The target was uL14, a protein of the large ribosomal subunit from Geobacillus kaustophilus. The site on it was a patch of strands and neighbouring loops, where hydrophobic side chains lay among charged and polar ones.

Target sequence: MIQQESRLKVADNSGAREVLVIKVLGGSGRRYANIGDVVVATVKDATPGGVVKKGQVVKAVVVRTKRGVRRPDGSYIRFDENACVIIRDDKSPRGTRIFGPVARELRDKDFMKIISLAPEVI

The binder was a nanobody, numbered here sequentially rather than by an antibody scheme, and it began as: QLQLVESGGGLVQAGGSMRLSCAASGSISGHLMGWHRQAPGKQRELVAAIGDDSTWIDDSVKGRFTISRDNTKNTVYLQMNSLKVEDTAVYYCARFNLEPGKANYWGQGTQVTVSS

Folding the sequences together gives this model.
């Protein structure tokens, strides 16, 4: 489960490669995040010259989880990693490209720019 | 061992302002610092965080609270304006230990009480 101290791969070209979660947003006492949830994180690893730098505090939306989600039709979608996209306050990505698939549940949470940029929505 | 000492708490009327300080016994440069609060019977919650050149403020206090730091004094500040009774809590300063399984460094806390 994704919570404080969890590490997430970054699935965009913002320059961040990995972040460490410092807070799960979505109300007082919220502990766990899944697909479509927003976290506050610090950048643990980054490429030089990117939009974000190592040590920055950022917001990110979870786009893939190993735990996955169950869908109303009874199917279950899981990924081989926990991954996020770094976002602005308006839910738009800070990068210009999204790497790999994102879960379609992001559409229900109004992450439409991320959906439009993703190479695959599953 | 790093020590963190909070100060500046006390009693204030609703609508008032207060500034909390967190003095560290060692360098805070390059470290993520934060202010947490714990109201009676509630879990401790992060309300603000600050890196060297970035900040985050929780939505519940956005526009009212401002976090800042002075690395030359090894001190972090929380400016609290337009205080509400619901802001009543013990406020804790922390330096995040971002390695998995390692505890943060915590201060002993300072009480903030907002009266109506």
């Amino acid at each position: 489960m994704i919570q404080q101290e969890s590490r997430l791969k970054v699935a965009d070209n913002s320059g961040a490669r990995e972040v460490l979660v410092i807070k799960v947003l979505g109300g007082s006492g919220r502990r766990y995040a899944n697909i479509g949830d927003v976290v506050v994180a610090t950048v643990k690893d980054a490429t030089p010259g990117g939009v974000v730098k190592k040590g920055q505090v950022v917001k990110a939306v979870v786009v893939r989880t190993k735990r996955g989600v169950r869908r109303p039709d009874g199917s279950y979608i899981r990924f081989d990693e926990n991954a996020c996209v770094i976002i602005r306050d308006d839910k738009s990505p800070r990068g210009t490209r999204i790497f790999g698939p994102v879960a379609r549940e992001l559409r229900d949470k109004d992450f439409m720019k991320i959906i439009s940029l993703a190479p695959e929505v599953i | 061992q790093l020590q963190l000492v909070e100060s500046g708490g006390g009693l204030v009327q609703a609508g008032g302002s207060m500034r909390l300080s967190c003095a560290a016994s060692g360098s805070i440069s390059g470290h993520l610092m934060g202010w947490h609060r714990q109201a009676p019977g509630k879990q401790r919650e992060l309300v603000a965080a600050i890196g060297d050149d970035s900040t985050w403020i929780d939505d519940s206090v956005k526009g009212r609270f401002t976090i800042s730091r002075d690395n030359t004094k090894n001190t972090v500040y929380l400016q609290m304006n337009s205080l509400k009774v619901e802001d009543t809590a013990v406020y804790y300063c922390a330096r995040f230990n971002l390695e998995p399984g390692k505890a943060n460094y915590w201060g002993q806390g300072t009480q903030v009480t907002v009266s109506s």

At the outset, the binder's Leu32 in CDR1, Trp56 in CDR2, and Phe96 and Leu98 in CDR3 covered hydrophobic target residues, including Leu20, Ile22 and Val40. A script made each variant from the best design so far, the parent. All structures, and all judgments of whether binding rose, fell or held, came from computation rather than experiment.

## Variant 1: W56F/K102R

The binder's Trp56 lay against target Lys23, Leu25 and Val40, while its Lys102 grazed Glu5. With both mutated, computed binding went down. No reliable pose emerged, so lost ring surface was only a possible explanation.

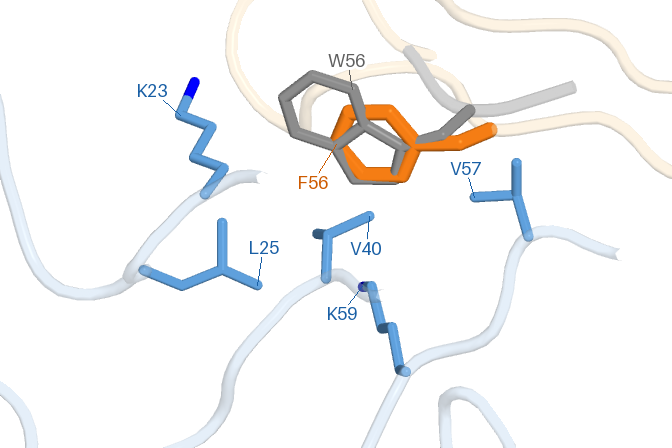
W56F near target Lys23, Leu25 and Val40, with the old side chain gray, the new one orange and target residues blue. Throughout, dashed lines are the polar contacts of just the one model drawn; a bond that most other predictions lack is treated as absent in the text.

## Variant 2: G51V/S54H

In the starting design, Gly51 brushed target Val57, and Ser54 hydrogen-bonded to that residue's backbone. Predicted binding was weaker, and the variant could not be placed with confidence. Larger side chains may have crowded this close approach.

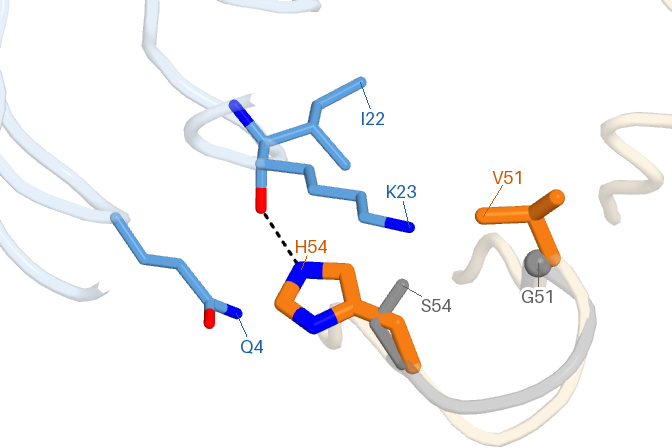
S54H and G51V with target Gln4, Ile22 and Lys23, the old binder overlaid on the new pose.

## Variant 3: D58M/F96L/P100G

The binder's Asp58 formed a salt bridge with target Lys23, its Phe96 rested on Ile22, and its Pro100 on Arg7. Computed binding fell, leaving no trustworthy structure. Methionine could not have kept the salt bridge, but any of the three mutations might have been responsible.

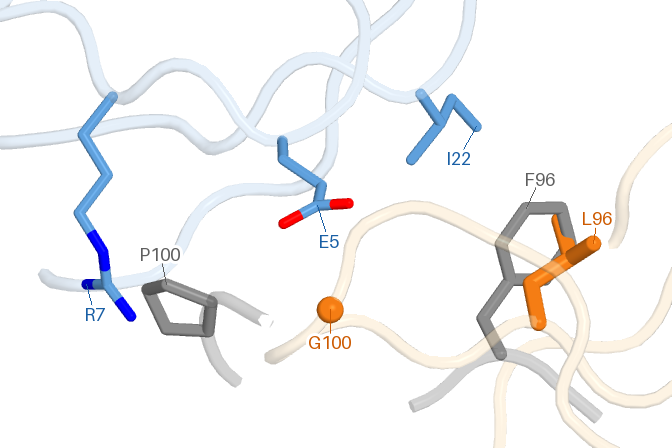
P100G and F96L with target Glu5, Arg7 and Ile22.

## Variant 4: D52V/K102R

Binder Asp52 had no steady partner, and Lys102 only skimmed target Glu5. Predicted binding was far stronger, and this variant became the parent.

Val52 settled against target Gly55 and made a backbone-to-backbone hydrogen bond with it. Arg102 found no lasting contact, and the binder's Pro100 left target Arg7. A small branched side chain plausibly suited the exposed backbone at a glycine, although neither mutation was tested alone.

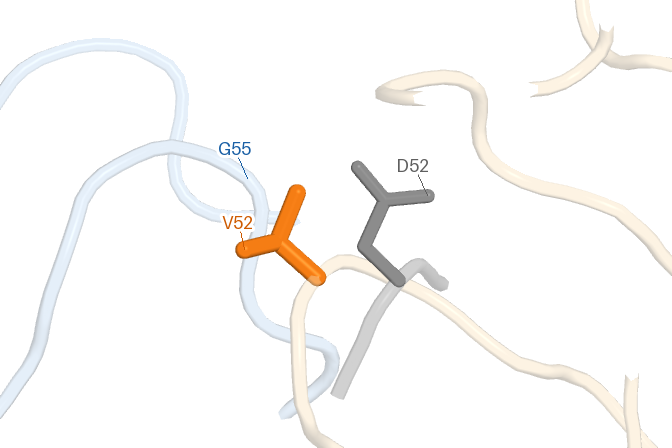
D52V with target Gly55.

## Variant 5: G51S/V52L

The new parent's Val52 held target Gly55, while its Gly51 lightly touched Gly55 and Val57. Replacing both sent computed binding down.

Ser51 hydrogen-bonded to the backbone of target Gly55. Leu52 still leaned on Gly55 but lacked valine's backbone bond, and the binder's Phe96 came off target Ile22. The added bulk may have shifted how the binder sat.

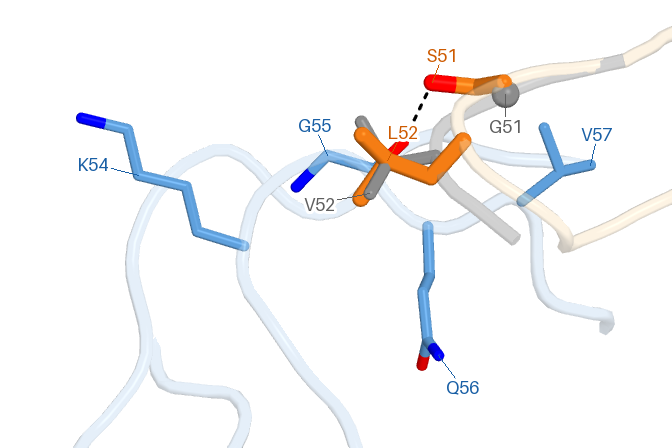
V52L and G51S with target Lys54, Gly55, Gln56 and Val57.

## Variant 6: D53L/G101K

The binder's Asp53 hydrogen-bonded to target Gln56, and its Gly101 just reached Glu5. Predicted binding was much weaker, with no dependable pose. Leucine's side chain offered no hydrogen bond, which may have mattered, as may the loss of a flexible glycine.

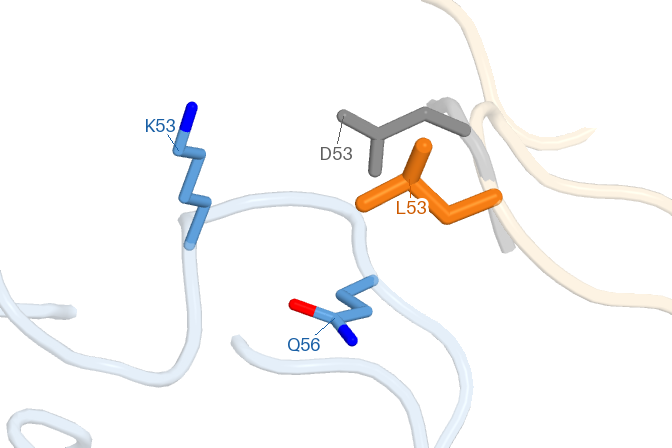
D53L with target Lys53 and Gln56.

## Variant 7: D53Y/L98D

This pair changed binder Asp53, the partner of target Gln56, along with Leu98, which covered target Leu20 and Thr42 and made a backbone hydrogen bond to Lys44. Computed binding dropped sharply. The pose was uncertain, but a charge beside Leu20 and the loss of the Gln56 bond were both plausible costs.

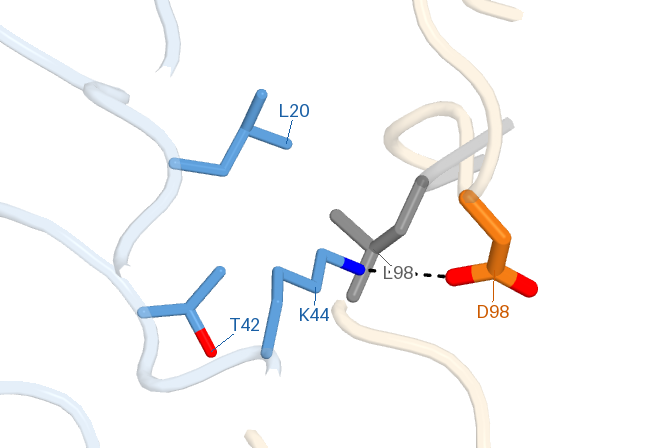
L98D with target Leu20, Thr42 and Lys44.

## Variant 8: V52S/L98E

The parent's Val52 sat on target Gly55, and its Leu98 on Leu20 and Thr42. With polar residues at both positions, predicted binding was far weaker. No convincing complex formed in the model, perhaps because two nonpolar contacts were removed at once.

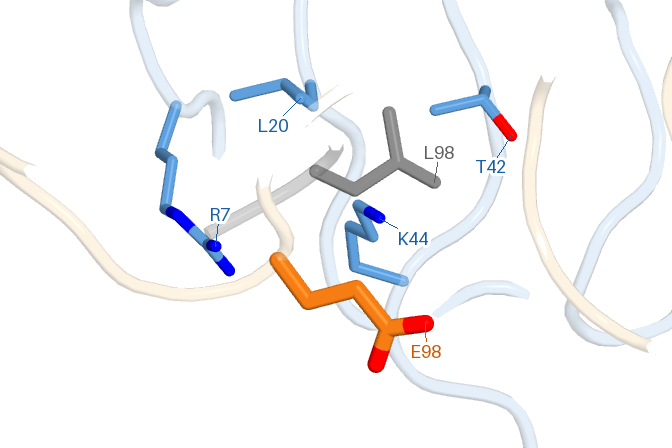
L98E with target Arg7, Leu20, Thr42 and Lys44.

## Variant 9: D53L/L98Y

Here leucine replaced the binder's Asp53, beside target Gln56, and an aromatic ring replaced its Leu98, over Leu20 and Thr42. Computed binding went down steeply, and the new contacts could not be established. All three variants lacking Asp53 had fared badly, suggesting that its hydrogen bond mattered, though each carried a second mutation.

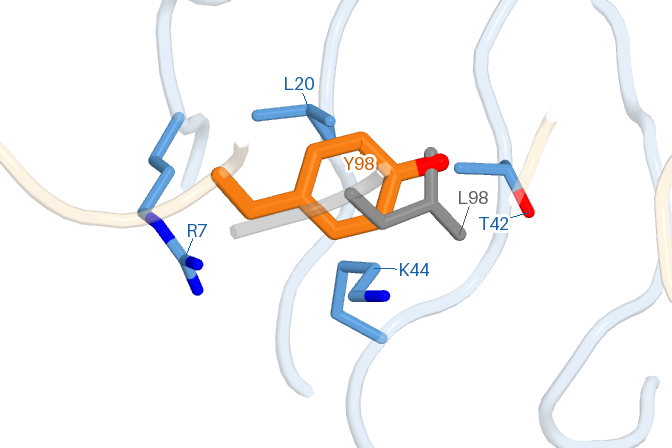
L98Y with target Arg7, Leu20, Thr42 and Lys44.

## Variant 10: A49L/L98W

Binder Ala49 scarcely reached target Ile22, while Leu98 still met target Leu20, Thr42 and Lys44. Enlarging both made predicted binding much stronger, and the pair was carried forward.

Leu49 spanned target Ile22 and Val57. Trp98 kept the backbone bond to target Lys44 and lay across Thr42, Lys44 and Gly55. Elsewhere, the binder's Ser54 gained packing against target Val57, while its Leu46 lost contact with Ile22 and a backbone bond to Lys23. Broader hydrophobic coverage probably outweighed those losses, though each mutation's share was unknown.

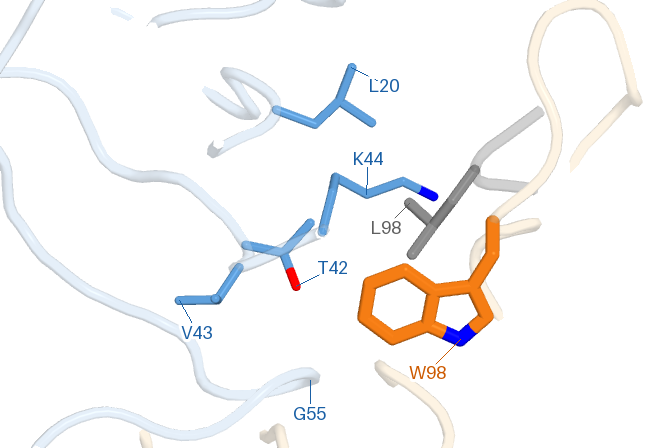
L98W with target Leu20, Thr42, Lys44 and Gly55.

## Variant 11: W56F/W98L/A103P

In this parent, Trp56 rested on target Lys23 and Val40, and Trp98 on target Thr42, Lys44 and Gly55. The binder's Ala103 had no stable contact. Computed binding went up slightly, enough to make this the parent.

Phe56 met target Leu25, Val40 and Val57, while Leu98 retained only the backbone bond to target Lys44. The binder also gained a salt bridge from Asp58 to target Lys23, a backbone bond from Gly101 to target Gln4, and contact between Arg102 and target Glu5. Pro103 had no steady partner but may have stiffened CDR3. Since W56F had also been part of the unsuccessful first variant, the surrounding sequence seemed to matter.

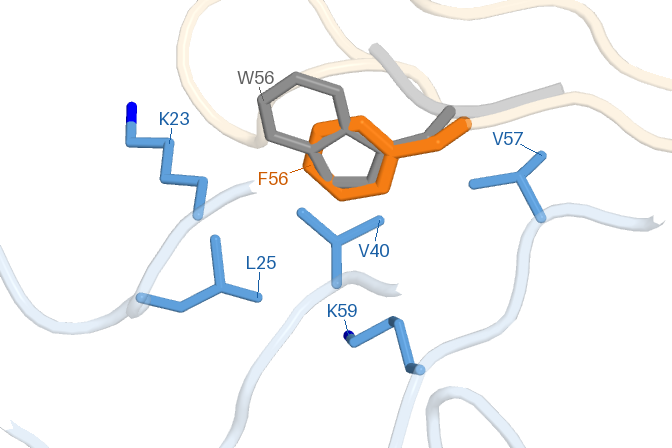
W56F with target Lys23, Leu25, Val40 and Val57.

## Variant 12: F56Y/E99Y

The binder's Phe56 nestled among target Leu25, Val40 and Val57, and its Glu99 formed a salt bridge with Arg7. Two tyrosines left predicted binding weaker.

Tyr56 touched target Val40 and Lys59, while Tyr99 merely brushed target Leu20 and Lys44. The binder's Asp59 gained a salt bridge to target Lys59, but its Ser54 lost packing against Val57 and its Leu98 lost the Lys44 bond. Giving up the Arg7 pairing probably hurt, and the hydroxyl at 56 may have suited the hydrophobic patch poorly.

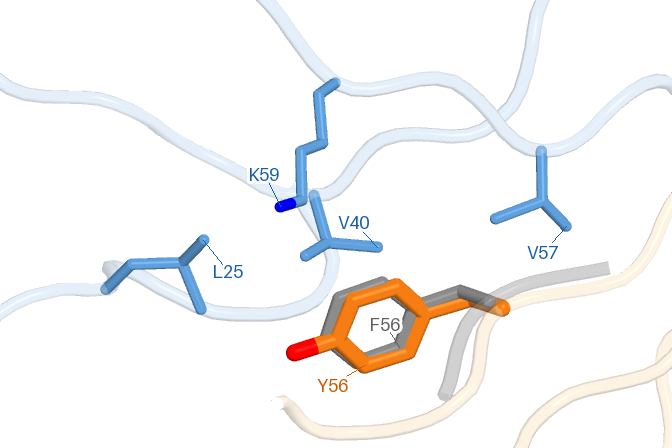
F56Y with target Leu25, Val40, Val57 and Lys59.

## Variant 13: L49A/P100T

Binder Leu49 bridged target Ile22 and Val57, whereas Pro100 only grazed target Glu5 and Leu20. Predicted binding was slightly stronger, and both mutations were kept.

Thr100 rested against target Glu5, and Ala49 kept just a light touch on target Val57. The binder's Leu32 now reached Val57, its Glu45 hydrogen-bonded to target Ser28, and its Leu46 regained the backbone bond to target Lys23. A small resettling may have repaid the loss of leucine's contacts.

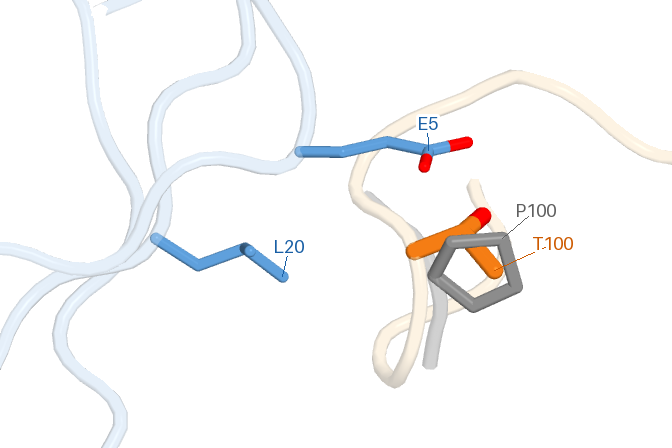
P100T with target Glu5 and Leu20.

## Variant 14: S54W/E99F

The parent's Ser54 fitted against target Gln56 and Val57, bonding to the latter's backbone. Its Glu99 held target Arg7 through a salt bridge and a backbone bond. Computed binding fell a long way, and no reliable pose remained. The aromatic replacements presumably sacrificed polar side-chain interactions, and tryptophan may not have fitted.

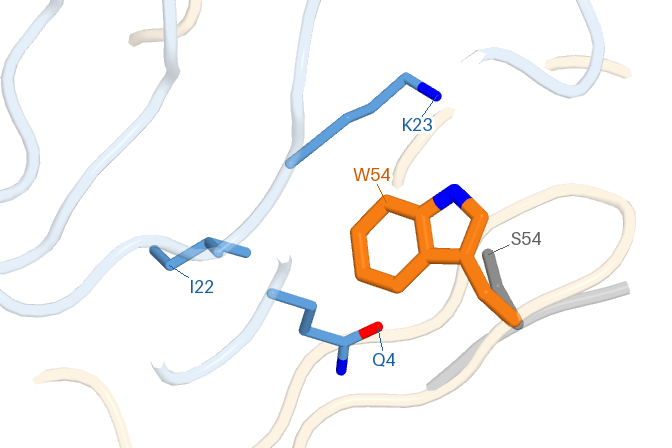
S54W with target Gln4, Ile22 and Lys23, the old binder overlaid on the new pose.

## Variant 15: G51M/T100Y/G101F

The binder's Gly51 skimmed target Gly55 and Val57, its Thr100 lay on Glu5, and its Gly101 made a backbone bond to Gln4. Predicted binding was far weaker. Without a dependable structure, crowding by three larger side chains remained a conjecture.

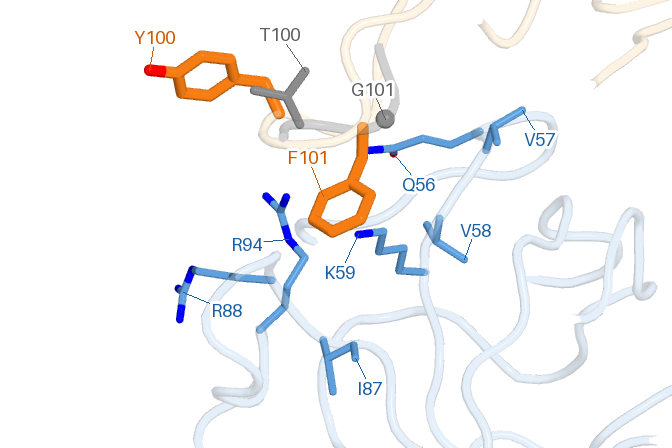
G101F and T100Y with target residues including Gln56, Val57, Ile87 and Arg94, the old binder overlaid on the new pose.

## What the predictions favored

The best design was variant 13, with far stronger predicted binding than the start. Positions 49 and 98 had reverted, leaving D52V/W56F/P100T/K102R/A103P.

Final sequence: QLQLVESGGGLVQAGGSMRLSCAASGSISGHLMGWHRQAPGKQRELVAAIGVDSTFIDDSVKGRFTISRDNTKNTVYLQMNSLKVEDTAVYYCARFNLETGRPNYWGQGTQVTVSS

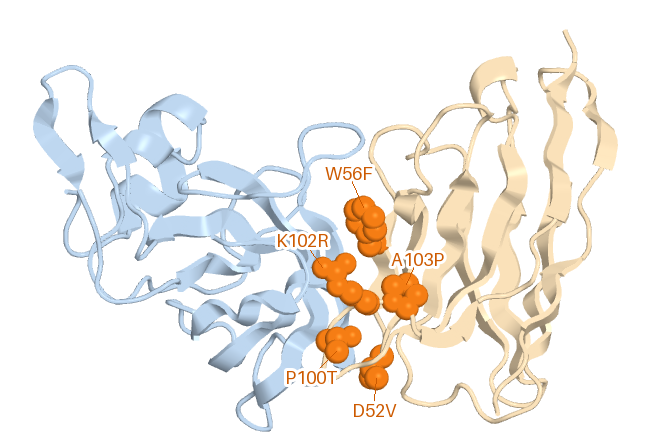
The final complex, with the target pale blue, the binder pale orange and side chains that differ from the start as orange spheres.

The predictions favored nonpolar cover for target Ile22, Leu25, Val40 and Val57, supplied by the binder's Leu32, Phe56 and Phe96. Along target Gly55 to Val57, they favored compact CDR2 residues and hydrogen bonds: glycine at 51, valine at 52, aspartate at 53 and serine at 54. Depending on context, binder position 49 accepted alanine or leucine, and position 98 leucine or tryptophan, both keeping the backbone bond to target Lys44.

Around this centre, the preferred design matched the target's charges, pairing binder Asp58, Lys62, Glu99 and Arg102 with target Lys23, Asp89, Arg7 and Glu5, respectively. The binder's Glu45, Leu46 and Gly101 added hydrogen bonds, and its Thr100 added packing.

Because mutations always came in groups, the warnings were tentative. The predictions argued against bulk at binder positions 51, 54 and 101, an acidic side chain at 98, and giving up the acidic residues at 53, 58 and 99.